# An antibody Fv against CyaY from Burkholderia cenocepacia

The Fv covered a surface of the iron-sulfur cluster assembly protein CyaY built mostly of β-strands, with adjoining loops and a small helical contribution. Aliphatic and aromatic side chains lay there among polar and charged ones. All structures and shifts in binding described here were predicted, not measured.

Target sequence: MSDTEYLARAEAVLAAVERTVDVANDGDHDIDLERNGSVLTLTFENGSKIIVNLQPPMKEVWIAAKAGGFHYRFIDGEWRDTRTGTEFFSALTDYATQQAGLPITFSA

Starting Fv: VH: QVQLVQSGAEVKKPGASVKVSCKASGYTFTDYAHHWVRQAPGQGLEWMGYILPLVGLIKYNEKFRGKATMTSDTSASTAYMELSSLRSDDTAVYYCARALGFSDVAAYWGQGTTVTVSS VL: DIVMTQSPSTLSASVGDRVTITCKASQDIIGYLAWYQQKPGKAPKLLISDATSLQSGVPSRFSGSGSGTEFTLTISSLQPDDFATYFCQQYFTIPYTFGQGTKLEIK

Antibody residues carry H: or L: for the heavy or light chain, each numbered sequentially; target residues have no prefix. Initially, CDR-H2 lay against Lys49, Ile51 and Ala64, CDR-H3 reached Val39, Asn53 and Trp62, and the light chain met Met58, His71, Thr82 and Arg83. Each variant was compared with the parent sequence, the best design up to then.

1. For the L:I30V+L:T93D variant, predicted binding persisted about unchanged. In CDR-L1, valine grazed Arg73 and Thr82 as isoleucine had. In CDR-L3, threonine had brushed Arg83, whereas aspartate found no steady partner. Neither change was kept.

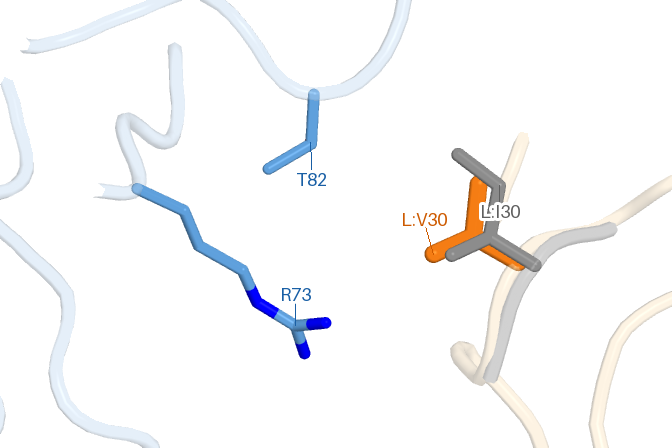
L:I30V beside Arg73 and Thr82, with the old side chain gray, the new one orange and target residues blue. These views use one predicted model apiece and draw its polar contacts as dashes; the text follows the consensus of the predictions, so the two can differ.

2. The H:K59W+L:Y96E changes severely compromised predicted affinity and were dropped. H:Lys59 in CDR-H2 had only skimmed Ala67, and L:Tyr96 in CDR-L3 had made no lasting contact. The variant could not be placed reliably on the target, and those sparse contacts did not reveal which change was responsible.

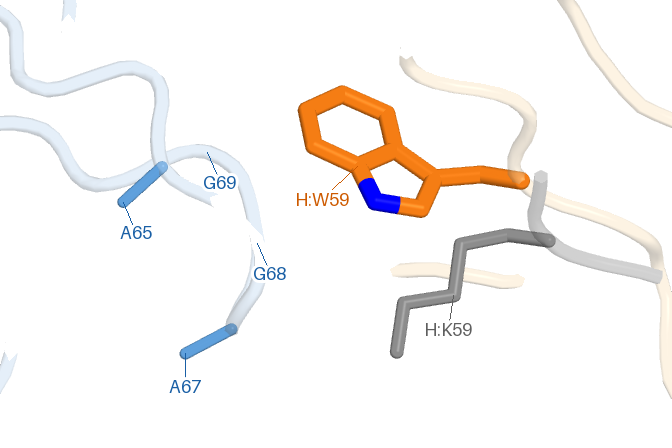
H:K59W with Ala65, Ala67, Gly68 and Gly69.

3. With H:L100R, modelled binding improved relative to the parent sequence, and the change was carried forward. At this CDR-H3 position, leucine and arginine alike made only glancing contact with Trp62, so the contacts left the gain unexplained.

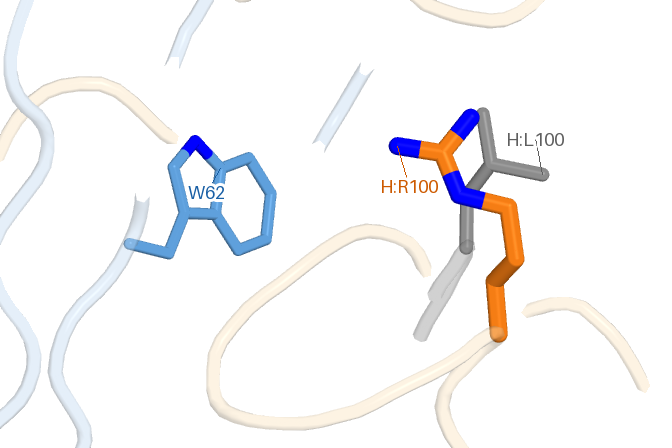
H:L100R beside Trp62.

4. Versus the parent sequence, H:L57Y was predicted to bind worse. The CDR-H2 leucine had rested on Gly68; tyrosine lay against Ala65 and Lys66 and hydrogen-bonded to Gln99 and the Lys49 backbone. The pose shifted, however, and H:Leu54 lost its packing against Lys49, as did H:Val55 against Ile51 and Ala64. The larger ring probably displaced its neighbours. Leucine stayed.

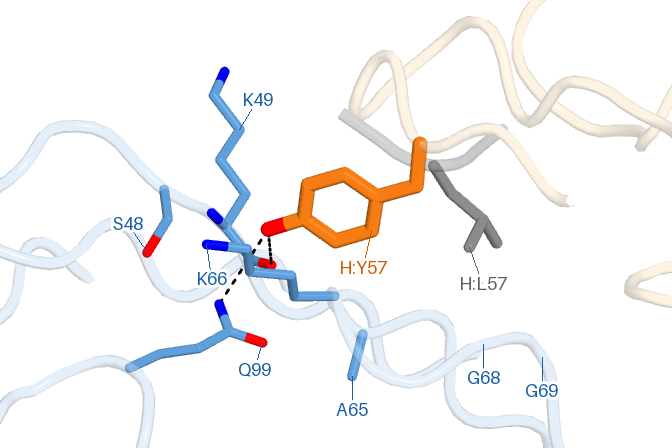
H:L57Y among Lys49, Ala65, Lys66, Gly68 and Gln99.

5. On its own, L:T93D improved computed affinity and joined the parent sequence. Where threonine had merely brushed Arg83, aspartate packed against it and formed a salt bridge, the likely source of the gain. That bridge had been absent in variant 1, which carried L:I30V and lacked H:L100R, suggesting that it depended on the surrounding sequence.

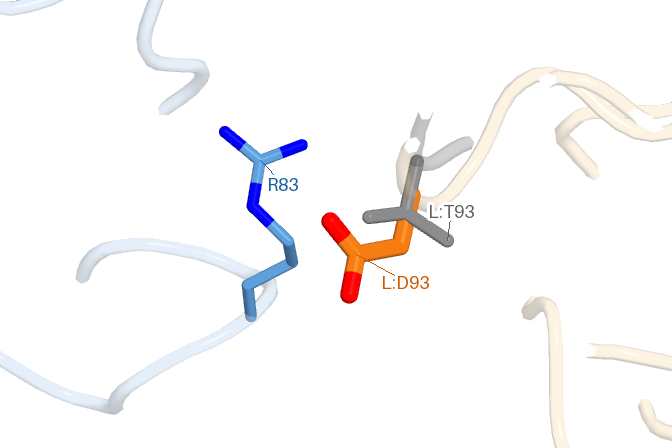
L:T93D beside Arg83.

6. For the H:V55E+L:I30W variant, predicted binding deteriorated sharply, and both changes were discarded. H:Val55 had nestled among Lys49, Ile51, Ala64 and Ala65, and L:Ile30 against Thr82; the variant had no dependable pose. A carboxylate in the valine's largely nonpolar seat may have been costly, but its effect could not be separated from the tryptophan's.

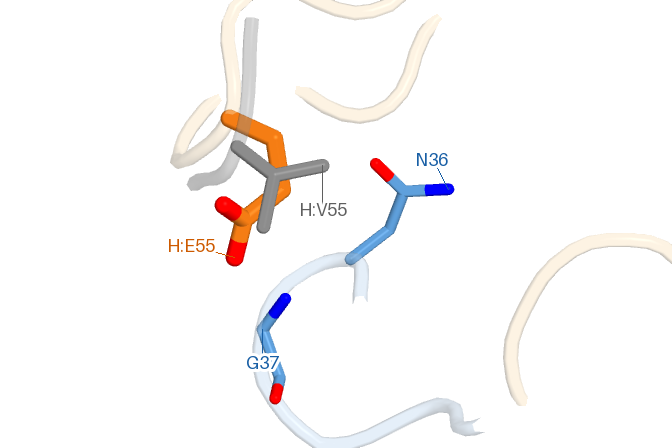
H:V55E with Asn36 and Gly37, the old binder superimposed on the new pose.

7. The H:G101D+H:S103F changes greatly boosted predicted affinity, and both were kept. In CDR-H3, aspartate leaned on Trp62 where glycine had lacked a steady contact. Serine had skimmed Gly69 and His71, whereas phenylalanine covered both, along with Trp62 and Ala64. H:Val55 also gained a backbone-to-backbone hydrogen bond with Lys66. The small alanine and glycine plausibly left room for a ring beside the target's aromatics, although this variant could not apportion the credit.

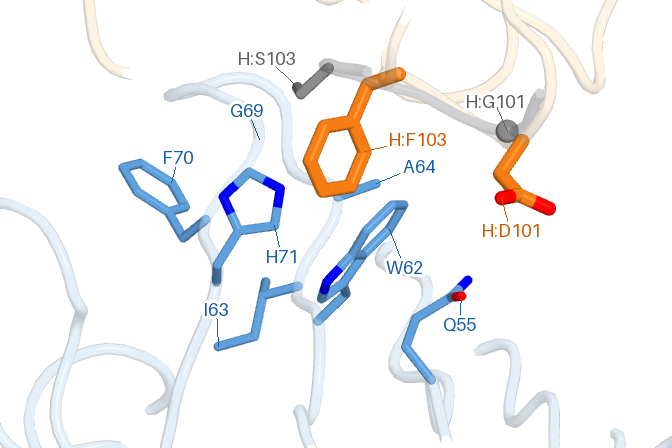
H:G101D+H:S103F with Gln55, Trp62, Ala64, Gly69 and His71.

8. With H:F103Y, modelled binding deteriorated relative to the parent sequence. Tyrosine preserved the ring's packing and added hydrogen bonds to the backbone of Ile63 and Phe70, while some CDR-H2 contacts lapsed. Stripping water from the hydroxyl may have cost more than those bonds repaid. Phenylalanine was retained.

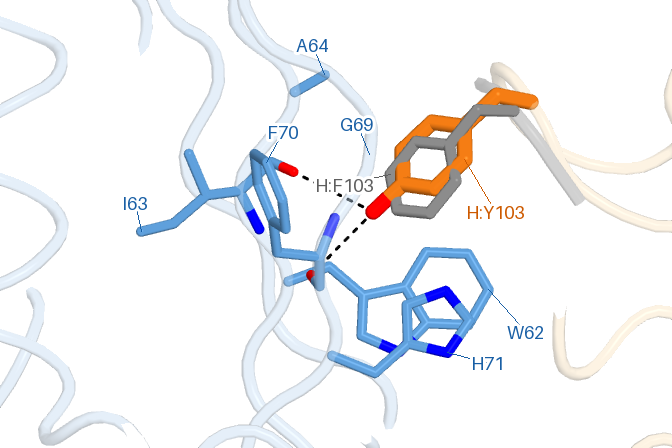
H:F103Y with Trp62, Ile63, Phe70 and His71.

9. Against the parent sequence, H:D104F was expected to bind far worse. The CDR-H3 aspartate had rested on Trp62; phenylalanine extended to Gly69 and His71 as well, a patch already occupied by H:Phe103. Crowding, or the loss of negative charge, probably outweighed the added packing, and the change was dropped.

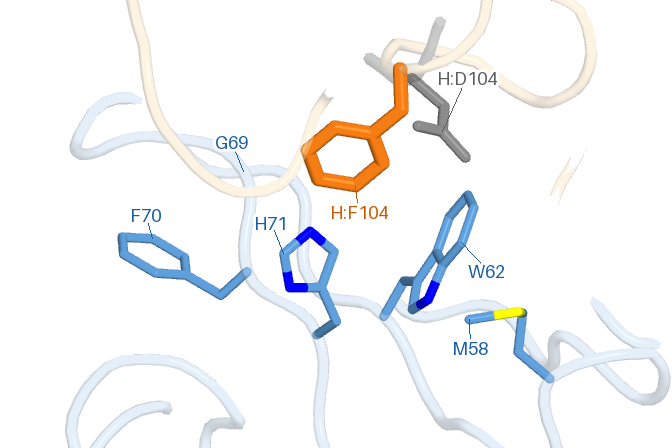
H:D104F with Trp62, Gly69 and His71.

10. Together, H:G56D+L:S53Y left computed affinity about as it was. The CDR-H2 aspartate, like glycine, scarcely reached Lys66. In CDR-L2, where serine had no steady partner, tyrosine lay against Pro57 and Met58 and hydrogen-bonded to the Pro57 backbone. The wider footprint brought no net benefit, and neither change was kept.

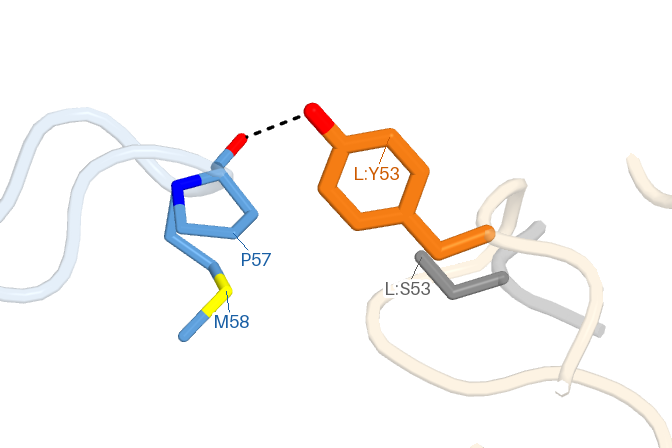
L:S53Y beside Pro57 and Met58.

11. For the H:G56D variant, predicted binding remained essentially unchanged, and glycine stayed. Aspartate added only a faint contact with Ser48 to the one with Lys66. Read with variant 10, this suggested that L:S53Y had also been roughly neutral. Both variants lost the H:Val55 hydrogen bond to Lys66, which therefore seemed dispensable.

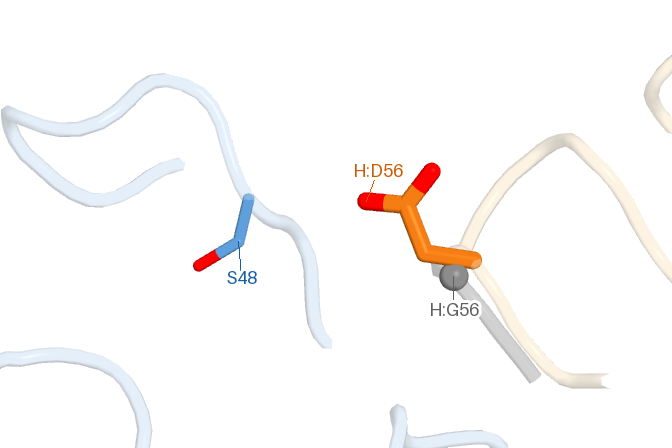
H:G56D beside Ser48.

12. The H:L52F+L:I30E changes compromised predicted affinity and were not kept. In CDR-H2, phenylalanine settled against Ala64, which leucine had only grazed. Glutamate exchanged isoleucine's packing against Thr82 for a salt bridge with Arg73. Packing lost elsewhere, including H:Asp101 against Trp62 and L:Tyr32 against Glu60, may have outweighed these additions; neither change could be blamed alone.

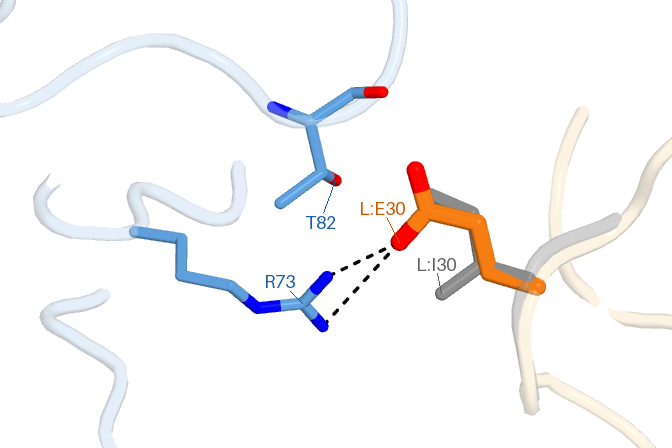
L:I30E with Arg73 and Thr82.

13. With H:D101R, modelled binding fell below that of the parent sequence. Arginine gave up aspartate's packing against Trp62 and made only fleeting contact with Ser38, Val39 and Asn53. Either its length or its reversed charge may have suited the site poorly. Aspartate remained.

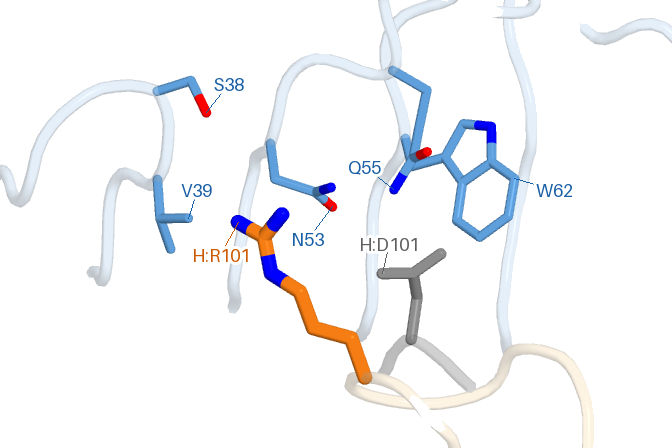
H:D101R with Ser38, Val39, Asn53 and Trp62.

14. Versus the parent sequence, H:V55F was predicted to bind far worse and was rejected. Phenylalanine met Ala64, Ala65 and Lys66 but surrendered valine's hold on Lys49 and Ile51, and H:Leu54 lost the same partners. The ring was probably too large for this seat and lifted the loop from the strand.

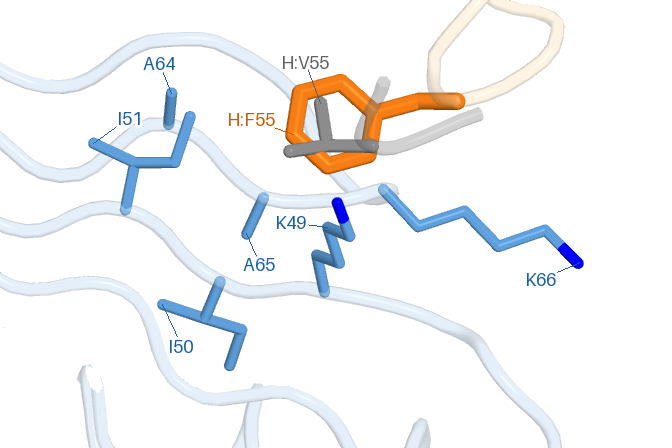
H:V55F among Lys49, Ile51, Ala64, Ala65 and Lys66.

15. H:D104S weakened computed affinity, so aspartate stayed. Serine still rested on Trp62, although H:Val55 lost packing against Ile51, and H:Phe102 against Asn53. Since both a small and a large neutral replacement fared worse, the charge probably mattered. H:Asp104 had formed a salt bridge with Arg83 in the starting design, though not in this parent sequence.

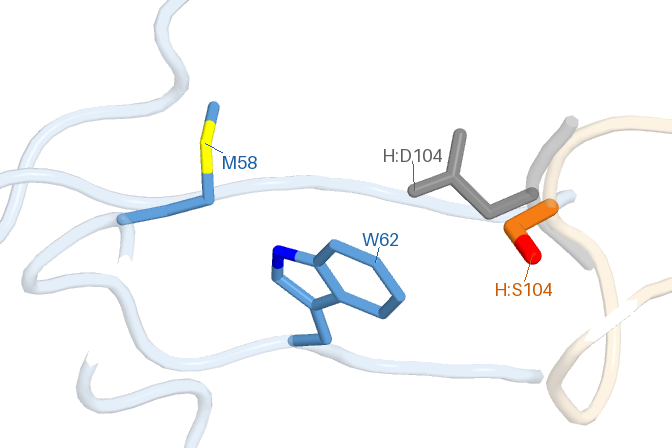
H:D104S with Met58 and Trp62.

16. For the H:F102I+L:I30N variant, predicted binding held about level, and neither change was adopted. In CDR-H3, isoleucine kept phenylalanine's packing against Asn53 but not against Val39 or Ile51. Asparagine replaced packing against Thr82 with hydrogen bonds to Arg73 and the Thr82 backbone. Loss and gain may have cancelled, or both may have been small.

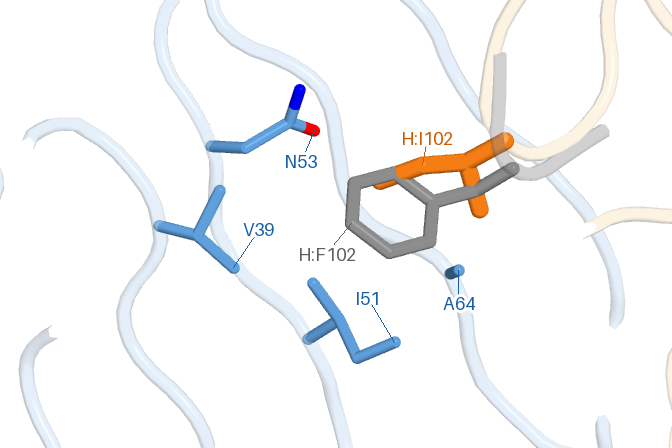
H:F102I with Val39, Ile51 and Asn53.

17. The H:L57I change spared predicted affinity without improving it, and leucine stayed. Isoleucine preserved the contacts with Lys66 and Gly68 and added Ala65. An aliphatic residue of equal size apparently fitted where tyrosine had earlier disturbed the pose.

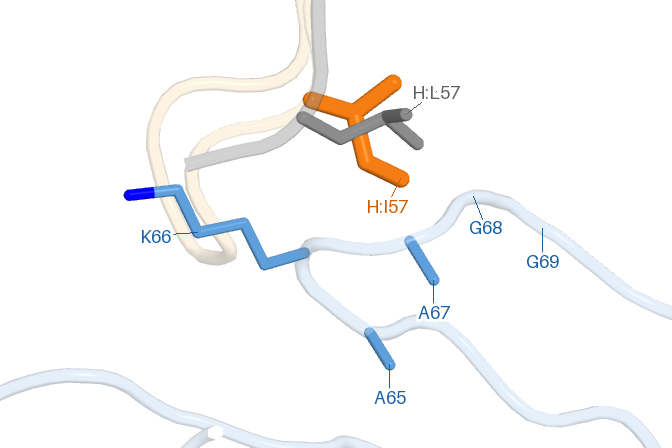
H:L57I with Ala65, Lys66 and Gly68.

The best design overall was variant 7, which carried H:L100R+H:G101D+H:S103F+L:T93D. It was predicted to bind far better than the starting Fv, and its interface was modelled with confidence.

Final Fv: VH: QVQLVQSGAEVKKPGASVKVSCKASGYTFTDYAHHWVRQAPGQGLEWMGYILPLVGLIKYNEKFRGKATMTSDTSASTAYMELSSLRSDDTAVYYCARARDFFDVAAYWGQGTTVTVSS VL: DIVMTQSPSTLSASVGDRVTITCKASQDIIGYLAWYQQKPGKAPKLLISDATSLQSGVPSRFSGSGSGTEFTLTISSLQPDDFATYFCQQYFDIPYTFGQGTKLEIK

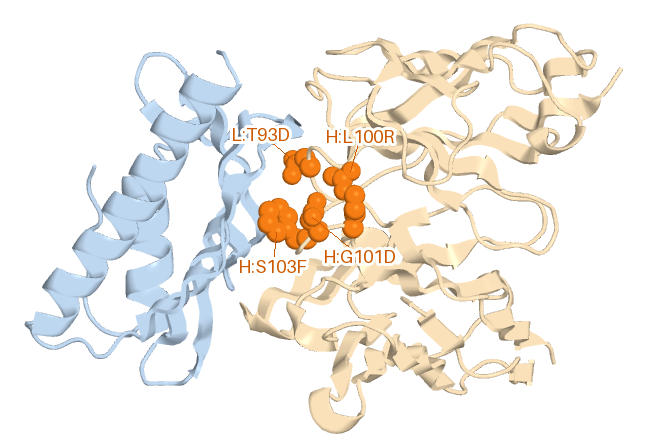
The whole final complex, with CyaY pale blue, the Fv pale orange and side chains that differ from the start as orange spheres.

In CDR-H3, the predictions favored H:Phe103 over the patch formed by Trp62, Ala64, Gly69 and His71, flanked by the short, acidic H:Asp101 and H:Asp104 against Trp62. H:Phe102 covered Val39, Ile51 and Asn53, though isoleucine was tolerated in a paired change, and H:Arg100 helped for no evident reason. In CDR-H2 they favored aliphatic side chains: compact H:Val55 beside H:Leu54 over Lys49 and Ile51, and H:Leu57 or H:Ile57 near Gly68. In the light chain they favored L:Asp93 paired with Arg83, while L:Tyr32, never varied, held Glu60, His71 and Thr82.

The predictions disfavored aromatic bulk in place of H:Val55 or H:Leu57, a hydroxyl on H:Phe103, arginine in place of H:Asp101 and neutral replacements for H:Asp104. Added hydrogen bonds and salt bridges did not reliably help, particularly when existing packing was lost alongside them.